A binder for this site on an archaeal thioredoxin-like fold domain-containing protein had to reconcile different kinds of chemistry. Aliphatic side chains on a helix and a strand lay beside an acidic loop and a basic N-terminus, so nonpolar surface had to be covered without stranding nearby charges. The binder was an antibody Fv, numbered here sequentially along each chain. All structures and effects of mutation were computed, not measured.

Target sequence: MKTSSVRLKLKIFHGENCPNCPPAISLGKELAARGFYIEFICVDEVDGMAEAAFHMIQSTPSIIVVNHNDEEILSWRGKVPSMDEILPLLEALKNGRD

Starting design: VH: EVQLVESGGGLVQPKGSLKLSCAASGFAFSLLNMNWVRQAPGKGLEWVARILSKPRNYVTYYADSVKDRFTISRDDSQSMLYLQMNNLKTEDTAMYYCVRIDFEYWGQGTSVTVSS VL: DIQMTQSPASLSASVGETVTITCRASGNIGKRLAWFQQKQGKSPQLLVYNAKSLEDGVPSRFSGSGSGTQYSLKINSLQPEDFGSYYCQHIYSGVYTFGGGTKLEIK

The two are predicted to dock like this:
Amino acid sequence: MKTSSVRLKLKIFHGENCPNCPPAISLGKELAARGFYIEFICVDEVDGMAEAAFHMIQSTPSIIVVNHNDEEILSWRGKVPSMDEILPLLEALKNGRD
Amino acid sequence: EVQLVESGGGLVQPKGSLKLSCAASGFAFSLLNMNWVRQAPGKGLEWVARILSKPRNYVTYYADSVKDRFTISRDDSQSMLYLQMNNLKTEDTAMYYCVRIDFEYWGQGTSVTVSS
Amino acid sequence: DIQMTQSPASLSASVGETVTITCRASGNIGKRLAWFQQKQGKSPQLLVYNAKSLEDGVPSRFSGSGSGTQYSLKINSLQPEDFGSYYCQHIYSGVYTFGGGTKLEIK
């Protein structure tokens, strides 16, 4: 039986010289504790740089929500949403409700 | 459960117009990108158009073969996807499928025949 | 623009045989490639995504492989229900491209 939910992955792009990245990392850790699949991607590493190029990330922090095929569903580029903003959207996608 | 139901197909003459509809249910329609894909009789699959979700500002993309003739649109309040097809050609004859972002969910299709 | 060349266009094989279908891109697509199965009279169904990840419920006799410009779908121990058409697909610059398809007929 196929579910109505979308298989989600959150990609959190961060860097070494990024004063606004700690709030993004904290948000990601809290979402991971709630059961969401989170990838932390350091743009100063070779593999992270390649991922950032694919998603056209121009600044950190950035948070990209993708499906299983790496197709963007939601993004916050160069900024960090509040939990009150992002969590309802993720729950709607996960539960199949708007 | 996810449902996608296409309608609006039929027989139309060349240079005519037709508007296809897709009724969506069972998922957060306003948050997901949507597509039209077509298949000519006995031929392969051809992606036609995509419209991004409300958070992605409803940006649209079209295959070169339909650009400037077809318009994809959506009504999130009614969970409806549309394809306005203008200046139709015989090569537009196909089964048209409504398809969700993940391509796991396809409608049953609606048939369009463009014939003089 | 990325062009997709899928081969063979048709293939006839017996139950129990192993078959391979290939998809070649005109440029590097970074493993962003999917495979679909379409049985006659039905909508296509996703088999493989990200080049080699099996969709839930797909039998393990299916496998995807490849990188760069060349990708393959392999079907081990062909079964009668595997009869149909197969398509590769990728996304590039906001558009999707399907391969031309392979019609698999079982002798």

The first candidate, heavy-chain L31F, replaced a leucine resting against target Leu89 and Leu93. Were the binder to take on this mutation, the predicted result would be weaker binding. Phenylalanine reached both leucines, but heavy-chain Leu32 lost target Leu93, suggesting that the larger ring disturbed its neighbour's fit.

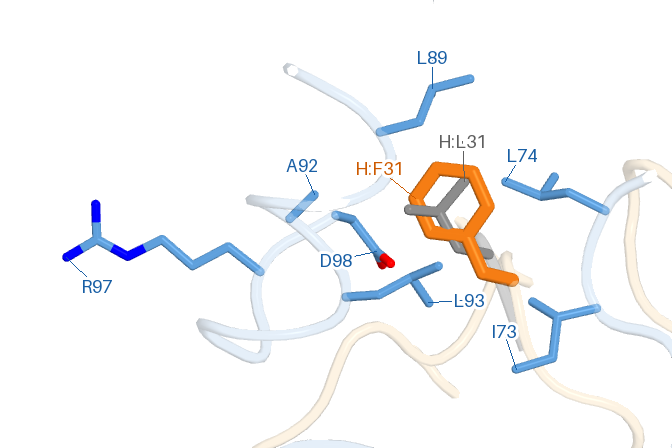
Heavy-chain L31F near target Leu89 and Leu93, with the old side chain gray, the new one orange and target residues blue. In every panel, a dashed line is a polar contact in that particular model; only those that persist from model to model count as bonds in the text.

Heavy-chain S53Y altered a serine that only grazed target Ile73. The computed binding outlook was strongly negative. No reliable complex emerged, so a lack of room for the ring remained conjecture.

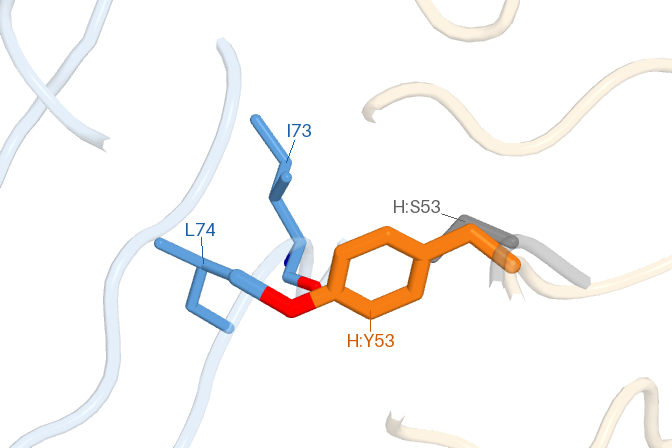
Heavy-chain S53Y with target Ile73 and Leu74.

Heavy-chain G26T + light-chain R32M changed a glycine at the fringe of target Ser4 and Gly96, and an arginine that lay against target Phe54, near Lys11, and formed a salt bridge with Asp70. According to the prediction, the pair made the binder far worse at holding the target. The pose shifted, the methionine met target Asn69 instead, and heavy-chain Leu32 left target Val6 and Leu93. Losing the salt bridge may have mattered, although neither mutation was tested alone.

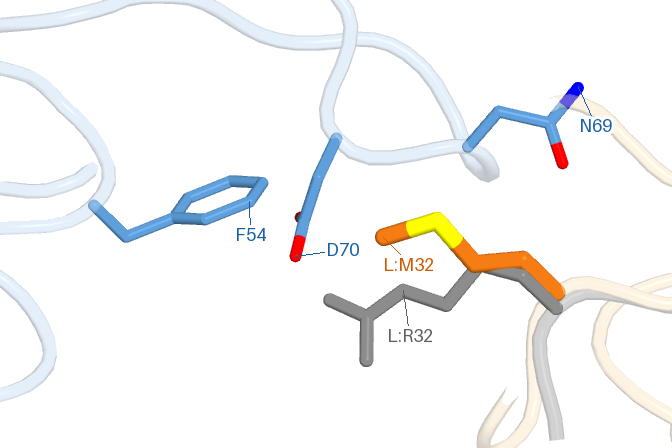
Light-chain R32M with target Phe54, Asn69 and Asp70, the old binder superimposed on the new pose.

Heavy-chain A28V enlarged an alanine set against target Ala92 and Asp98. Binding was expected to stay about level with the working design, still the starting sequence. Valine kept both partners and added target Arg97, so a little extra bulk seemed tolerable but unrewarded.

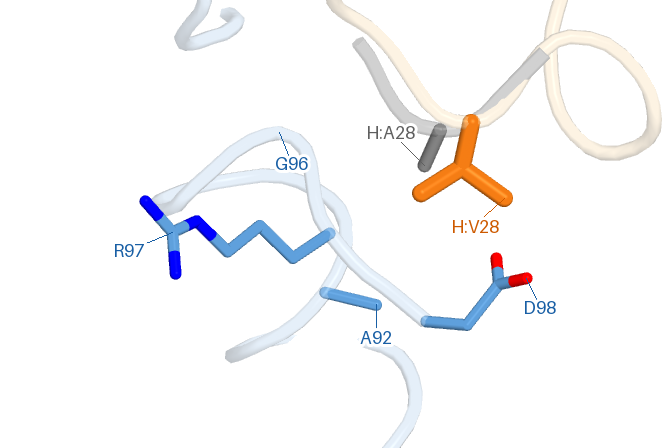
Heavy-chain A28V with target Ala92, Arg97 and Asp98.

Heavy-chain R50Y removed an arginine in marginal contact with target Glu71. The variant was predicted to bind about as strongly as the working design. Tyrosine was equally peripheral, and light-chain Ile91 picked up target Asn69. The positive charge apparently contributed little.

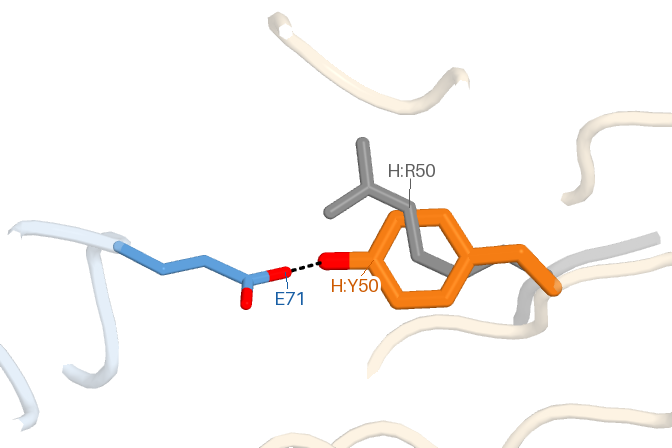
Heavy-chain R50Y with target Glu71.

Heavy-chain L31K returned to the leucine facing target Leu89 and Leu93. The modelled grip was far looser than before, and the binder could not be placed with confidence. A charge is costly to bury among leucines, and this result, together with L31F, suggested a need for nonpolar character at moderate size.

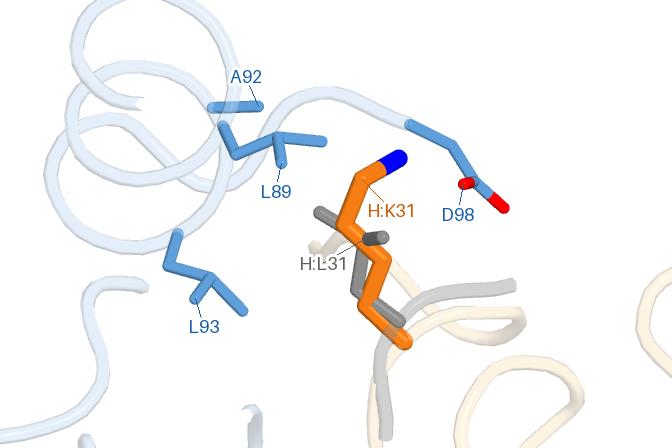
Heavy-chain L31K with target Leu89, Ala92 and Leu93.

Heavy-chain I101M + light-chain N50Q replaced an isoleucine lying against target Glu71 and an asparagine hydrogen-bonded to the backbone of target His68. Were the binder to adopt both, the predicted result would be improved binding, and the pair entered the working design. Methionine added target Ile73, while glutamine kept the hydrogen bond and reached target Asn69. Longer side chains of similar chemistry probably filled the interface better, though their separate contributions were unknown.

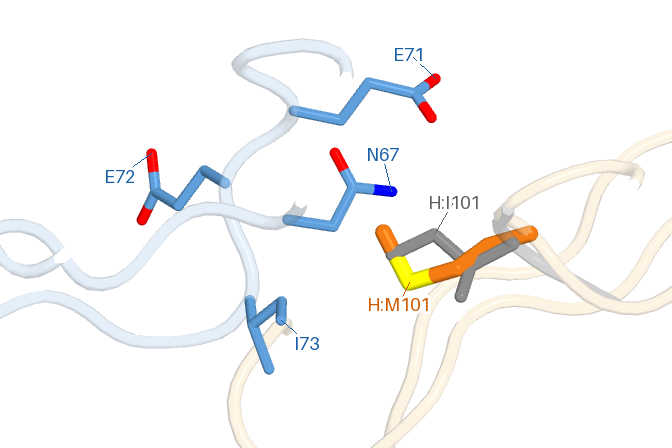
Heavy-chain I101M with target Glu71 and Ile73.

Heavy-chain F29N changed a residue whose backbone hydrogen-bonded to target Asp98. Its computed binding outlook was negative. Asparagine barely reached Asp98 and the bond disappeared, perhaps because the aromatic ring had held the loop in position.

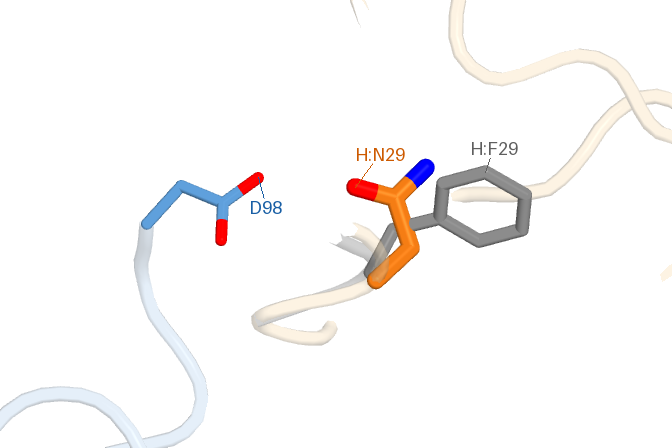
Heavy-chain F29N with target Asp98.

Heavy-chain D102A shortened an aspartate in contact with target His68. According to the prediction, the binder became no better or worse at holding the target. Alanine only brushed target Asn67, His68 and Glu71, and heavy-chain Glu104 lost His68. A new hydrogen bond from light-chain Gln50 to the target's Asn69 backbone may have compensated.

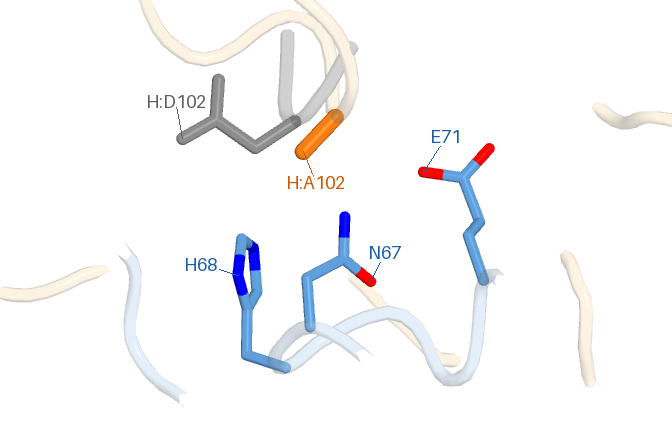
Heavy-chain D102A with target Asn67, His68 and Glu71.

Heavy-chain F29Y revisited the phenylalanine bonded through its backbone to target Asp98. Binding was expected to remain roughly level, and the working design was left unchanged. Tyrosine preserved the bond that asparagine had lost, consistent with an aromatic ring supporting the loop.

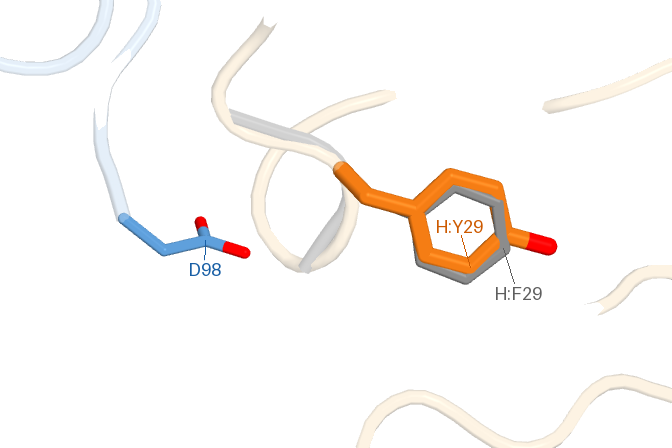
Heavy-chain F29Y with target Asp98.

Heavy-chain A28M lengthened the alanine beside target Ala92 and Asp98. This variant was predicted to bind less strongly than the working design. Like valine, methionine added target Arg97, but backbone hydrogen bonds were lost from heavy-chain Phe27 to target Gly96 and from heavy-chain Phe29 and Ser30 to target Asp98. The long side chain probably pushed the loop away from the target's C-terminus, a cost that new polar contacts elsewhere did not repay.

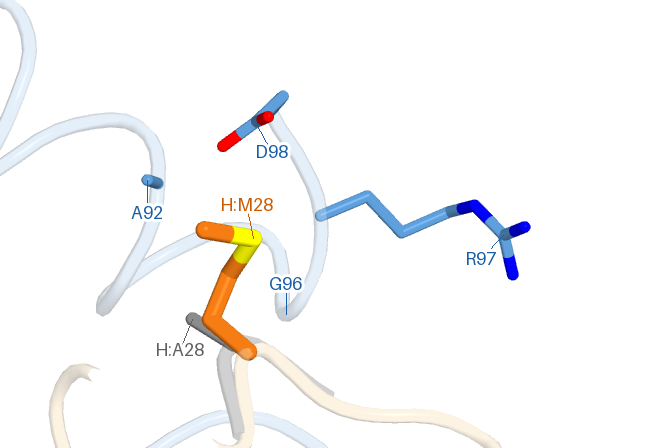
Heavy-chain A28M with target Ala92, Gly96, Arg97 and Asp98.

Light-chain E55D shortened a glutamate that formed a salt bridge with target Arg7. The modelled grip was tighter than before, and the mutation was carried forward. Aspartate paired with both Lys2 and Arg7 of the target, suggesting that the shorter side chain placed its charge better. Light-chain Tyr49 also met Arg7, and hydrogen bonds formed from heavy-chain Asp102 to target His68 and from light-chain Gln50 to target Asn69, although heavy-chain Tyr105 lost target Lys2.

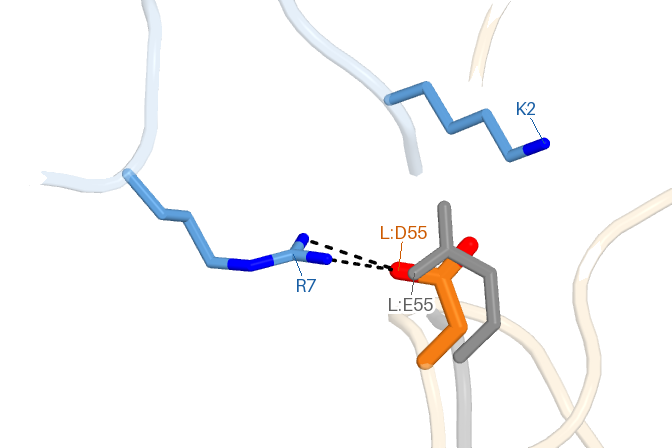
Light-chain E55D with target Lys2 and Arg7.

Heavy-chain R50E reversed the charge of an arginine that by now formed a salt bridge with target Glu71. Were the binder to take on this mutation, the predicted result would be stronger binding, so it joined the working design. The local contacts did not explain this, since the glutamate sat near the like-charged Glu71. Elsewhere, heavy-chain Glu104 exchanged a backbone hydrogen bond to target Lys2 for a salt bridge, which may have contributed.

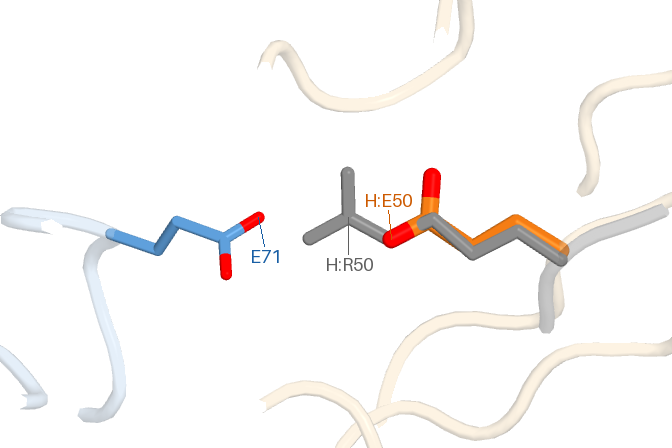
Heavy-chain R50E with target Glu71.

Light-chain D56V removed another salt bridge to target Arg7. The computed binding outlook was neutral, and the aspartate was retained. Valine merely skirted target Met1, Lys2 and Arg7. Light-chain Asp55 and heavy-chain Glu104 presumably supplied enough negative charge already.

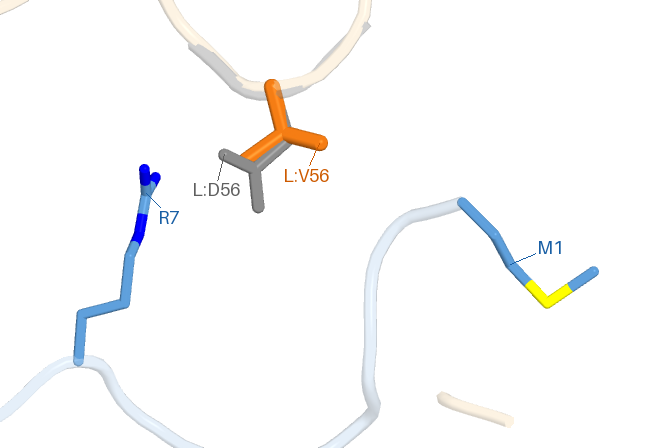
Light-chain D56V with target Met1 and Arg7.

Heavy-chain F27K replaced a phenylalanine joined to target Gly96 by a hydrogen bond between backbones. According to the prediction, the binder became much worse at holding the target. Lysine kept that bond and lay along target Gly96, Arg97 and Asp98, yet heavy-chain Leu32 lost target Ile73 and heavy-chain Glu104 lost its salt bridge to target Lys2. The ring may have organized the loop in a way that added surface contact could not replace.

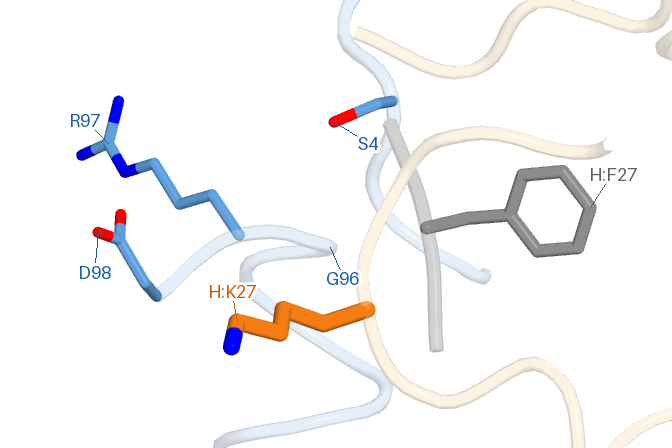
Heavy-chain F27K with target Gly96, Arg97 and Asp98.

Heavy-chain A28T + R100S altered the alanine against target Ala92 and Asp98 and an arginine loosely adjoining target Ser4, Ser5 and Val6. Binding was expected to fall far below that of the working design. Threonine hydrogen-bonded to the Ala92 backbone but gave up Asp98, while serine made no consistent contact with the target. Either the added polarity at position 28 or the loss of the arginine's bulk could have been responsible.

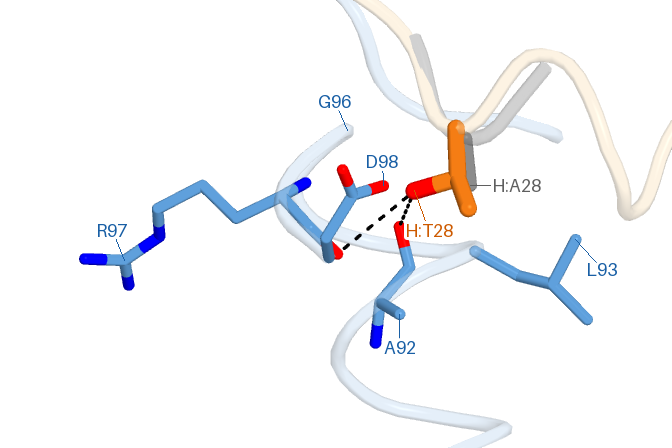
Heavy-chain A28T with target Ala92, Leu93 and Asp98.

Heavy-chain S53D introduced a charge at the serine bordering target Ile73. The variant was predicted to bind less strongly than the working design. Aspartate made only slight contact with Ile73, and heavy-chain Glu104 again lost its salt bridge to target Lys2. Taken with S53Y, this suggested that a small, neutral residue best suited this nonpolar edge.

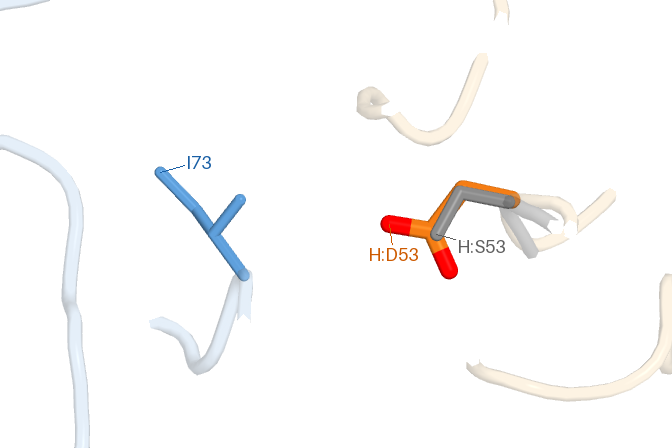
Heavy-chain S53D with target Ile73.

Heavy-chain A28N + D102S changed the alanine facing target Ala92 and Asp98, and an aspartate that now rested on target His68 and made backbone hydrogen bonds with His68 and Asn69. The modelled grip was much looser than before. Asparagine made only glancing contacts, serine bonded to target Asn67 instead, and heavy-chain Glu104 traded its salt bridge to target Lys2 for a backbone hydrogen bond. The tolerance of D102A cast some suspicion on the asparagine, but that test had used an earlier working design.

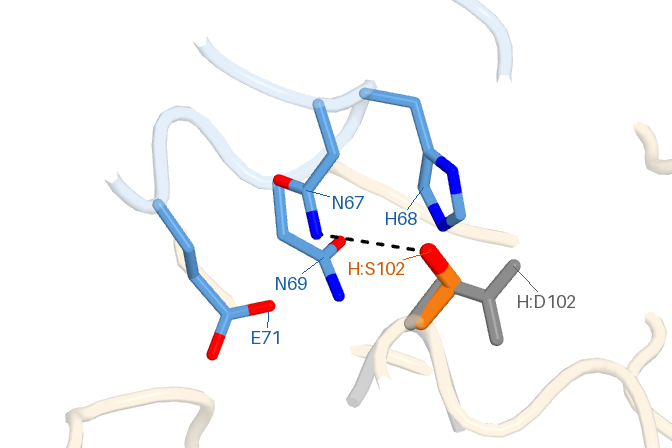
Heavy-chain D102S with target Asn67, His68 and Asn69.

The best design overall combined heavy-chain R50E + I101M with light-chain N50Q + E55D. It was predicted to bind far better than the starting design, through a confidently modelled interface.

Final design: VH: EVQLVESGGGLVQPKGSLKLSCAASGFAFSLLNMNWVRQAPGKGLEWVAEILSKPRNYVTYYADSVKDRFTISRDDSQSMLYLQMNNLKTEDTAMYYCVRMDFEYWGQGTSVTVSS VL: DIQMTQSPASLSASVGETVTITCRASGNIGKRLAWFQQKQGKSPQLLVYQAKSLDDGVPSRFSGSGSGTQYSLKINSLQPEDFGSYYCQHIYSGVYTFGGGTKLEIK

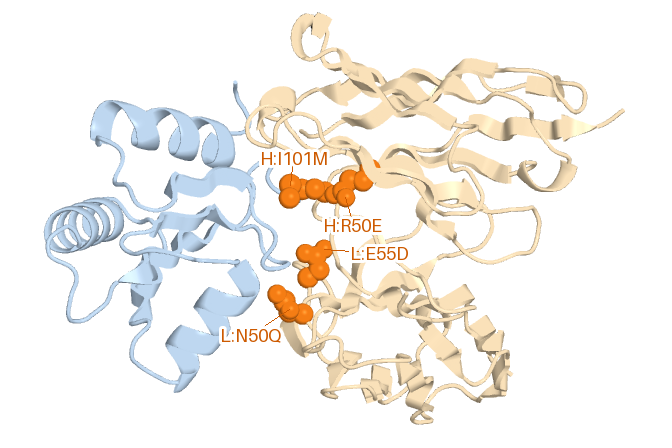
The whole final complex, with the target pale blue, the binder pale orange and side chains that differ from the start as orange spheres.

The predictions favored covering the target's nonpolar patch of Val6, Ile73, Leu89 and Leu93 with heavy-chain Leu31 and Leu32. Along the target's C-terminus, they favored aromatic residues at heavy-chain 27 and 29 and a small nonpolar one at 28, apparently to preserve hydrogen bonds to Gly96 and Asp98. Target Lys2 and Arg7 were best met by acids, namely light-chain Asp55 and heavy-chain Glu104, while light-chain Asp56 was dispensable.

Around the target's acidic loop, the favored design kept salt bridges from light-chain Arg32 to Asp70 and from heavy-chain Arg56 to Glu72, with heavy-chain Met101 reaching Ile73 and light-chain Gln50 reaching Asn69 as a jointly tested pair. Charge matching was not a complete guide, since glutamate was preferred at heavy-chain 50 despite target Glu71. The predictions argued against bulk or charge at heavy-chain 31 and 53, a long side chain at 28, and the loss of the aromatic rings at 27 and 29.